Q: The target is Stress-response A/B barrel domain-containing protein, from Bacteroidia: MKNAPSDVLVHHVYFWLHEPDSPDAREQMQRALEELSTIETIRYAHLGVPAATESRDVVDHSYTYSLMLFFDSKEDQDSYQIDSQHLQFVEENQHLWERVIVYDSVKW

The starting nanobody, numbered sequentially along its chain, is: EVQLVESGGGQVETGGSLRLSCQASGSTSSIDLMAWFRQRPGKEREFVATILISNGYSTYGSSVKGRFTISRDNAKSTVYLQMNSLKPEDTAVYYCYALVGLFASWGQGTQVTVSS

Modelled complex:
Amino acid sequence: MKNAPSDVLVHHVYFWLHEPDSPDAREQMQRALEELSTIETIRYAHLGVPAATESRDVVDHSYTYSLMLFFDSKEDQDSYQIDSQHLQFVEENQHLWERVIVYDSVKW
Amino acid sequence: EVQLVESGGGQVETGGSLRLSCQASGSTSSIDLMAWFRQRPGKEREFVATILISNGYSTYGSSVKGRFTISRDNAKSTVYLQMNSLKPEDTAVYYCYALVGLFASWGQGTQVTVSS
Repeated sequence: MKNAPSDVLVHHVYFWLHEPDSPDAREQMQRALEELSTIETIRYAHLGVPAATESRDVVDHSYTYSLMLFFDSKEDQDSYQIDSQHLQFVEENQHLWERVIVYDSVKW
Repeated sequence: EVQLVESGGGQVETGGSLRLSCQASGSTSSIDLMAWFRQRPGKEREFVATILISNGYSTYGSSVKGRFTISRDNAKSTVYLQMNSLKPEDTAVYYCYALVGLFASWGQGTQVTVSS
């Protein structure tokens, strides 16, 4: 029986690719992110690129891809972390990115 | 960086047991999870088991569930794979895997051979 969620967890990842202008790197990264998003404990996923909003000092458009995942619980995120698809995602694609930042948050 | 060294492989008869060890060294406090994969002769590398270092949460590939157990000893920076009820199809090179953030490290592998 699945426990009732105690909070909603947002797992937000920003990727900087080594070659952000390479069509091959972008195609591989997009396919990899789409495949990663099929992991069953993910409630909702947004896969993105920097939006064409105004350049402002507080806006960081420098990343290549944004991955935003919603989980019903930390248990669901833990299950995502150890899922073999997640391990395979990292193994097959880690050569694509040079920098990664993760922000995890919960509802206040 | 993290270095991984497997041990405990060898030859065993069908129905027997083996315990593999993987000792991590280097920046071991940064390891988020460790896992075992295997590569059977002529096959692609396949998932065996994973353990989350912080809380011991673990999962298994369908072919080994109920027969293999992954466990950890955080004080020794070591994970184990207890393999029971071994079958000839479990013959493979077993690889240790560690994840630090979004970067993976692999061990050199240890051979397990199950004879009939």

A: All structures and binding effects here come from computation rather than measurement.

Q: Do L52F and T59V, together in the nanobody's CDR2, reduce predicted affinity?

A: Yes, they reduce it, so the starting sequence remains the working design. Leu52 touches the target's Asp78 and Ile82, whereas Phe52 keeps only Asp78. Val59 still meets Ile82, but binder Thr50 loses target Leu87. Thinner hydrophobic contact may be responsible, though neither substitution is tested alone.

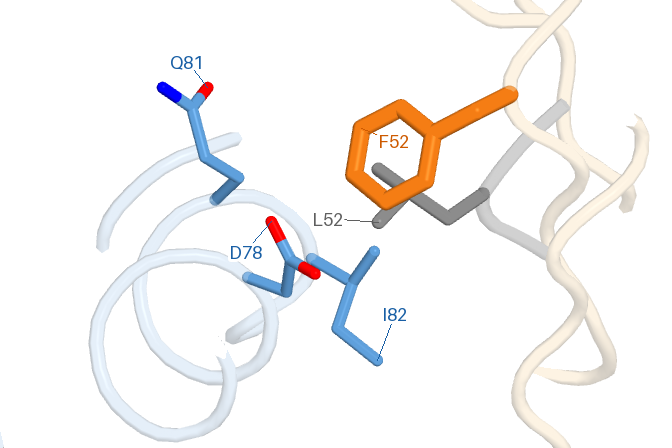
L52F near target Asp78, Gln81 and Ile82, with the old side chain gray, the new one orange and target residues blue. The close-ups each come from a single predicted structure, whose polar contacts are dashed; the text follows the consensus of the predictions, so the two can differ.

Q: If the CDR2 mutant Y57L were built, would it beat the working design?

A: Most likely, yes, and it becomes the working design. Tyr57 lies against the target's helical residues Asp78, Ser79 and Ile82, and leucine keeps all but Ser79. A smaller side chain may fit more easily, but the contacts alone don't explain the gain.

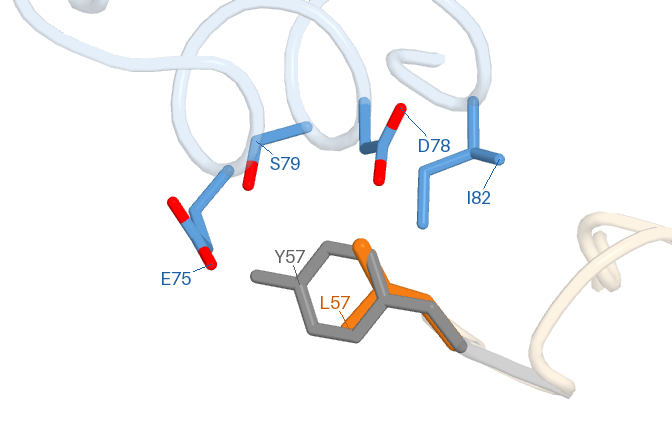
Y57L beside target Glu75, Asp78, Ser79 and Ile82.

Q: I can only budget for predicted improvements. Does F103P in CDR3 qualify?

A: It doesn't; predicted binding falls sharply. Phe103 rests against target Trp97, while proline only grazes target Gln94. Binder Leu102 also loses its backbone hydrogen bond to Trp97. Proline's constrained backbone probably distorts the loop, besides removing an aromatic contact.

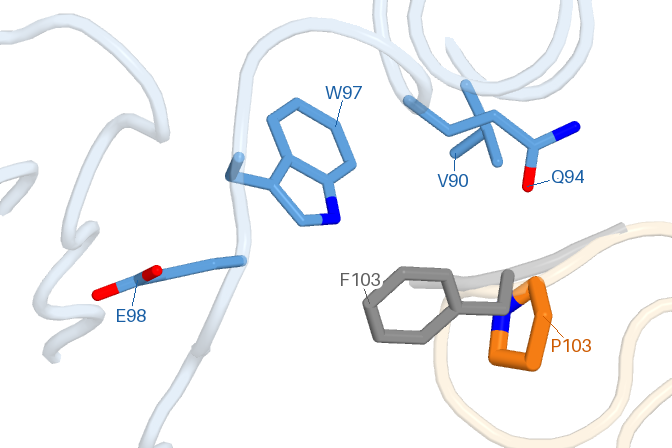
F103P among target Val90, Gln94, Trp97 and Glu98.

Q: Do S58R and T59Y in CDR2 lower the expected affinity?

A: Yes, they lower it, and both are dropped. Position 58 hardly reaches target Ile82 as either serine or arginine. Tyr59 keeps threonine's contact with Ile82 and adds target Asp83, so the contacts offer no clear reason for the decline.

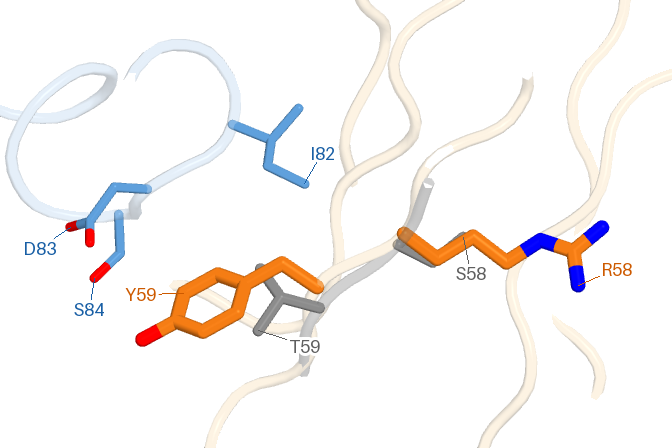
T59Y and S58R near target Ile82, Asp83 and Ser84.

Q: Would a mutant with L57R in CDR2 and L102I in CDR3 outbind the working design?

A: Probably not; it is predicted to fall far short. Arg57 gives up target Asp78 and keeps Ile82, adding a salt bridge and hydrogen bond with Glu75 and a hydrogen bond to Ser79. Leu102 touches target Phe15, Trp97 and Val100, whereas Ile102 loses Phe15 and the backbone hydrogen bond to Trp97. Isoleucine's branching near the backbone may fit poorly, but either substitution could be costly.

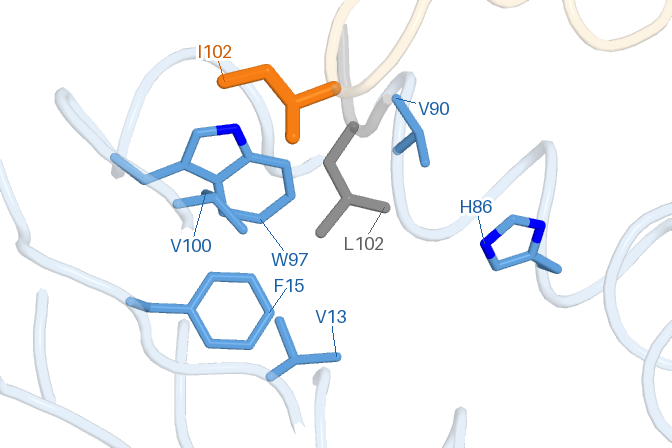
L102I among target Val13, Phe15, His86, Val90, Trp97 and Val100.

Q: Does T59D in CDR2 earn a place in the budget?

A: It doesn't; predicted binding is flat, so threonine stays. Aspartate largely loses threonine's contact with target Ile82, suggesting that this contact contributes little.

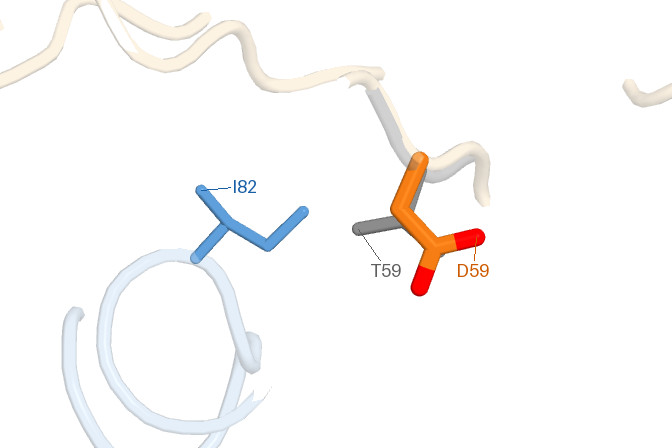
T59D beside target Ile82.

Q: Does S58H, next door, weaken predicted binding?

A: No, it leaves it about as is, and serine stays. Histidine, like serine, only brushes target Ile82, so its ring has little to engage.

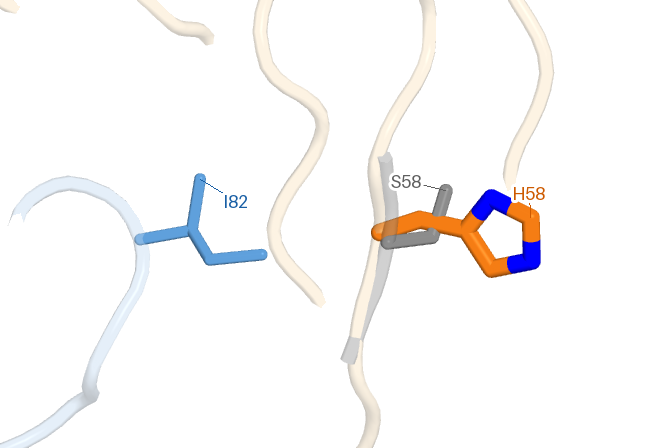
S58H near target Ile82.

Q: Supposing L102Y were made in CDR3, would it surpass the working design?

A: Most likely, yes, and it is carried forward. Tyrosine retains leucine's contacts with target Phe15, Trp97 and Val100, including the backbone hydrogen bond to Trp97. It also reaches target Val13, Phe89 and Val102 and forms hydrogen bonds with His11 and Tyr80, while binder Phe103 gains target Val100. The ring appears to fill a hydrophobic pocket between the target's strands and helices, with polar partners waiting for its hydroxyl.

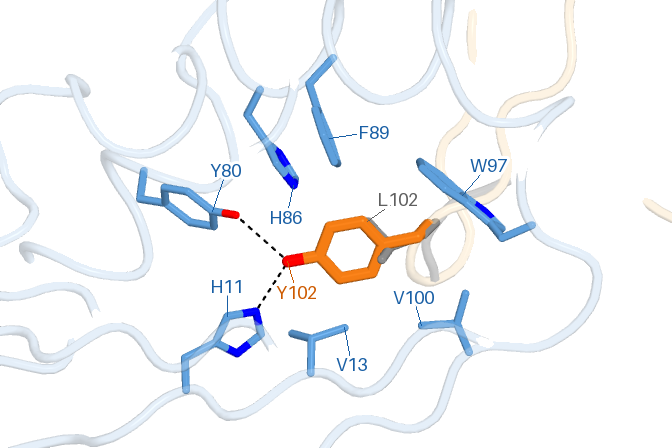
L102Y among target His11, Val13, Tyr80, His86, Phe89, Trp97 and Val100.

Q: Are L99R and Y102I, both in CDR3, worth funding?

A: They aren't; predicted binding drops steeply. Arg99 trades leucine's contact with target Val90 for hydrogen bonds to Gln81 and His86. Ile102 holds only target Trp97 and Val100, losing tyrosine's deeper contacts and side-chain hydrogen bonds. Binder Leu33 also loses target Gln81, and binder Phe103 loses Val100. Emptying the pocket is a plausible cause, though arginine may contribute.

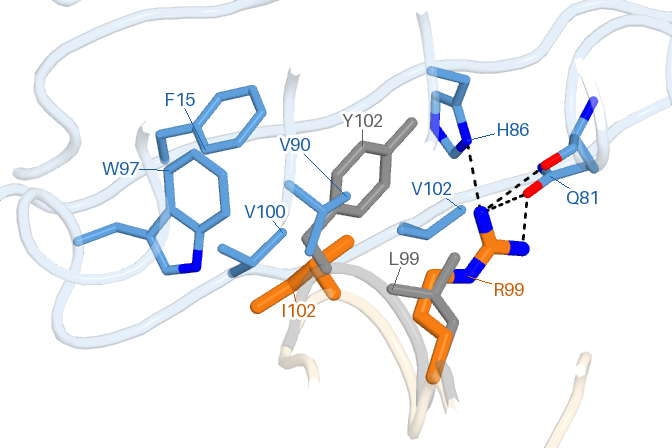
Y102I and L99R near target Phe15, Gln81, His86, Val90, Trp97, Val100 and Val102.

Q: Does A35V in CDR1 cost any predicted affinity?

A: Yes, it does, so alanine stays. Valine makes fuller contact with target Leu87, which alanine scarcely reaches. However, binder Phe37 loses Leu87, Phe47 loses target Ser84, and Tyr97 loses its hydrogen bond to Leu87's backbone. The extra bulk seems to push the target helix away from those neighbors.

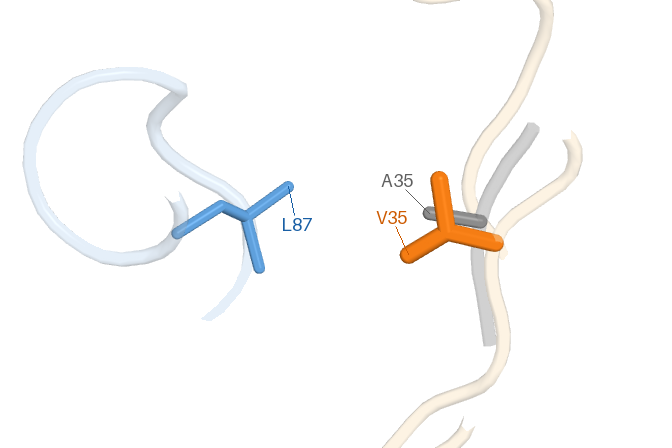
A35V beside target Leu87.

Q: Would T59I in CDR2 plus F103N in CDR3 bind better than the working design?

A: Probably not; the pair is expected to fall short. Ile59 touches target Ile82 just as threonine does. Asn103 replaces phenylalanine's packing against target Trp97 and Val100 with a hydrogen bond to Trp97. That looks like a poor exchange on a hydrophobic surface, although its effect isn't isolated.

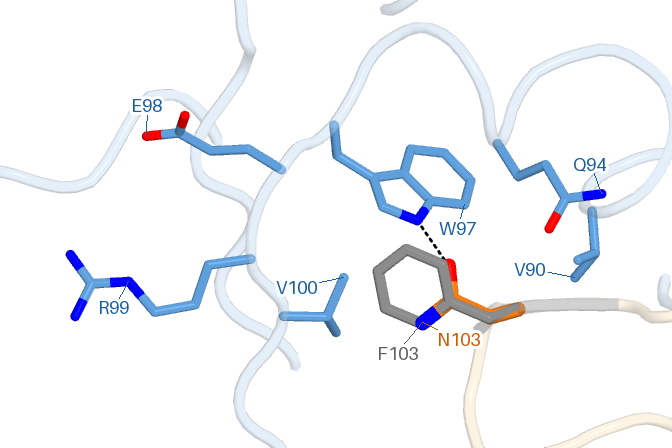
F103N near target Val90, Gln94, Trp97, Glu98, Arg99 and Val100.

Q: Does L33H in CDR1 make the funding cut?

A: It doesn't; predicted binding goes down a long way. Leu33 nestles against target Gln81, Ile82 and Leu87. Histidine keeps the latter two and forms a hydrogen bond to Gln81's backbone, while binder Leu52 gains Gln81. Yet binder Phe47 loses target Ser84, and Tyr97 loses its bond to Leu87's backbone. A rigid, polar ring here probably unsettles the helix's fit.

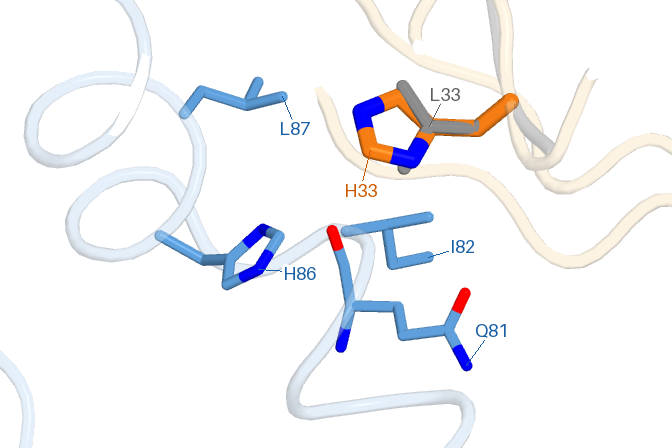
L33H among target Gln81, Ile82, His86 and Leu87.

Q: Is S58Q in CDR2 predicted to reduce affinity?

A: No, it is essentially unchanged, and the working design stands. Glutamine skims target Ile82 as serine does, consistent with a position at the interface's margin.

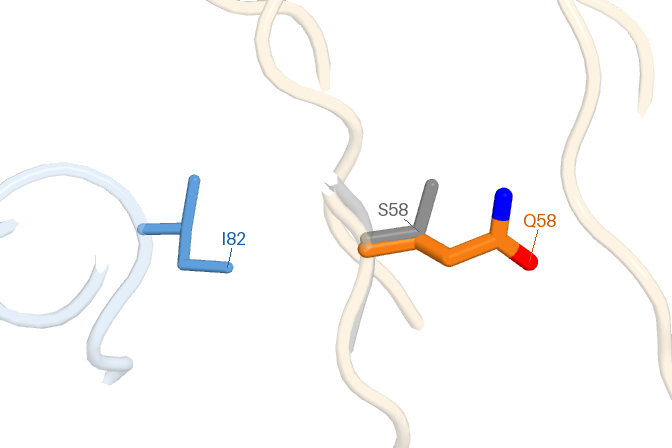
S58Q near target Ile82.

Q: If L33V in CDR1 and T50A in CDR2 were combined, would that mutant beat the working design?

A: Most likely, yes, and both are carried forward. Val33 preserves leucine's contacts with target Gln81, Ile82 and Leu87. Ala50 keeps Ile82 but gives up threonine's contact with Leu87. Smaller nonpolar side chains may let the helix settle more comfortably, though the credit belongs to the pair.

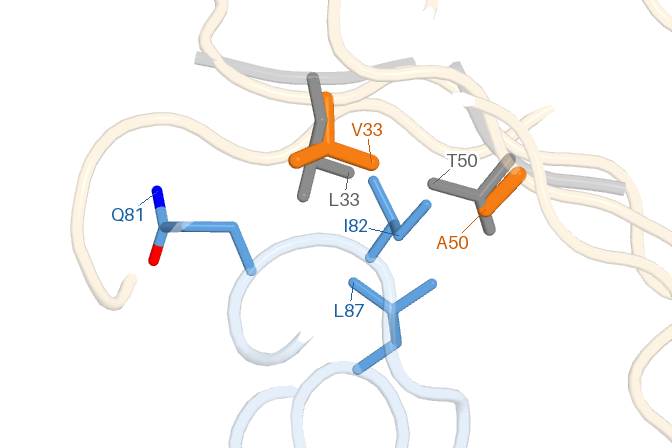
L33V and T50A beside target Gln81, Ile82 and Leu87.

Q: Does L57D in CDR2 qualify for the budget?

A: It doesn't; expected binding is level, so leucine stays. Aspartate loses the packing against target Asp78 and Ile82 and puts its negative charge near Asp78, while binder Leu52 picks up target Gln81. The contacts don't explain why this costs so little, but leucine's packing seems dispensable.

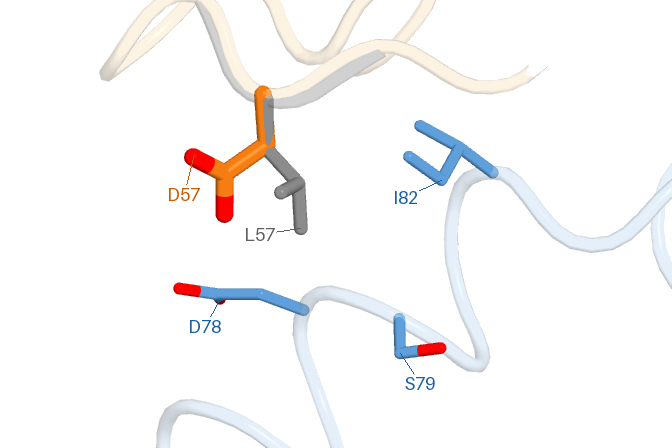
L57D near target Asp78, Ser79 and Ile82.

Q: Do V33K in CDR1 and F103Y in CDR3 reduce predicted affinity?

A: Yes, they reduce it, and neither is kept. Lys33 gains a hydrogen bond to target Gln81 but loses Leu87. Tyr103 still touches target Trp97 and bonds to its backbone, but loses Val100. Binder Tyr102 also loses its hydrogen bond to target Tyr80. Both substitutions trade hydrophobic contact for polar contact, so either could be responsible.

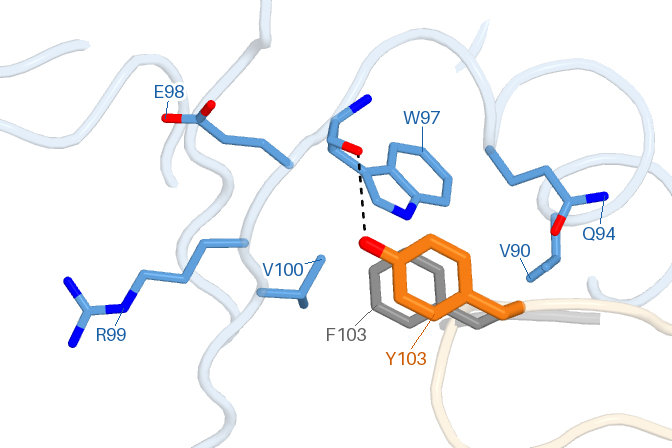
F103Y near target Val90, Gln94, Trp97, Glu98, Arg99 and Val100.

Q: Which design is best overall?

A: The one carrying L33V, T50A, Y57L and L102Y, which is predicted to bind far better than the start: EVQLVESGGGQVETGGSLRLSCQASGSTSSIDVMAWFRQRPGKEREFVAAILISNGLSTYGSSVKGRFTISRDNAKSTVYLQMNSLKPEDTAVYYCYALVGYFASWGQGTQVTVSS

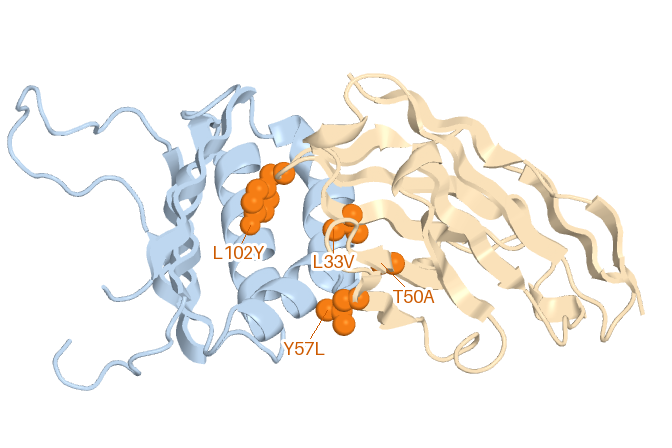
The final complex, with the target pale blue, the binder pale orange and side chains that differ from the start as orange spheres.

Q: What does this target want from a binder?

A: The predictions favor tyrosine at binder position 102, filling the pocket around target Val13, Phe15, Phe89, Trp97 and Val100 and bonding to His11 and Tyr80. Beside it, they favor keeping Phe103 against Trp97 and Val100, and Leu99 against Val90.

Along the target's Ile82 and Leu87, they favor compact nonpolar residues: Val33 with Ala50, and Ala35. These appear to leave room for binder Phe37, Phe47 and Tyr97 to hold the helix. The best design also retains Leu52 and Asn55 at target Asp78, Ala104's backbone bond to Gln94, and Trp106 against Glu91, although none is tested alone. Leucine is preferred to tyrosine at 57, where aspartate does about as well, and positions 58 and 59 show no gains.

The predictions argue against proline at 103, histidine at 33 and added bulk at 35, and both mutants with isoleucine at 102 fare badly. They also discourage giving up hydrophobic fit around the pocket or Leu87 for extra hydrogen bonds.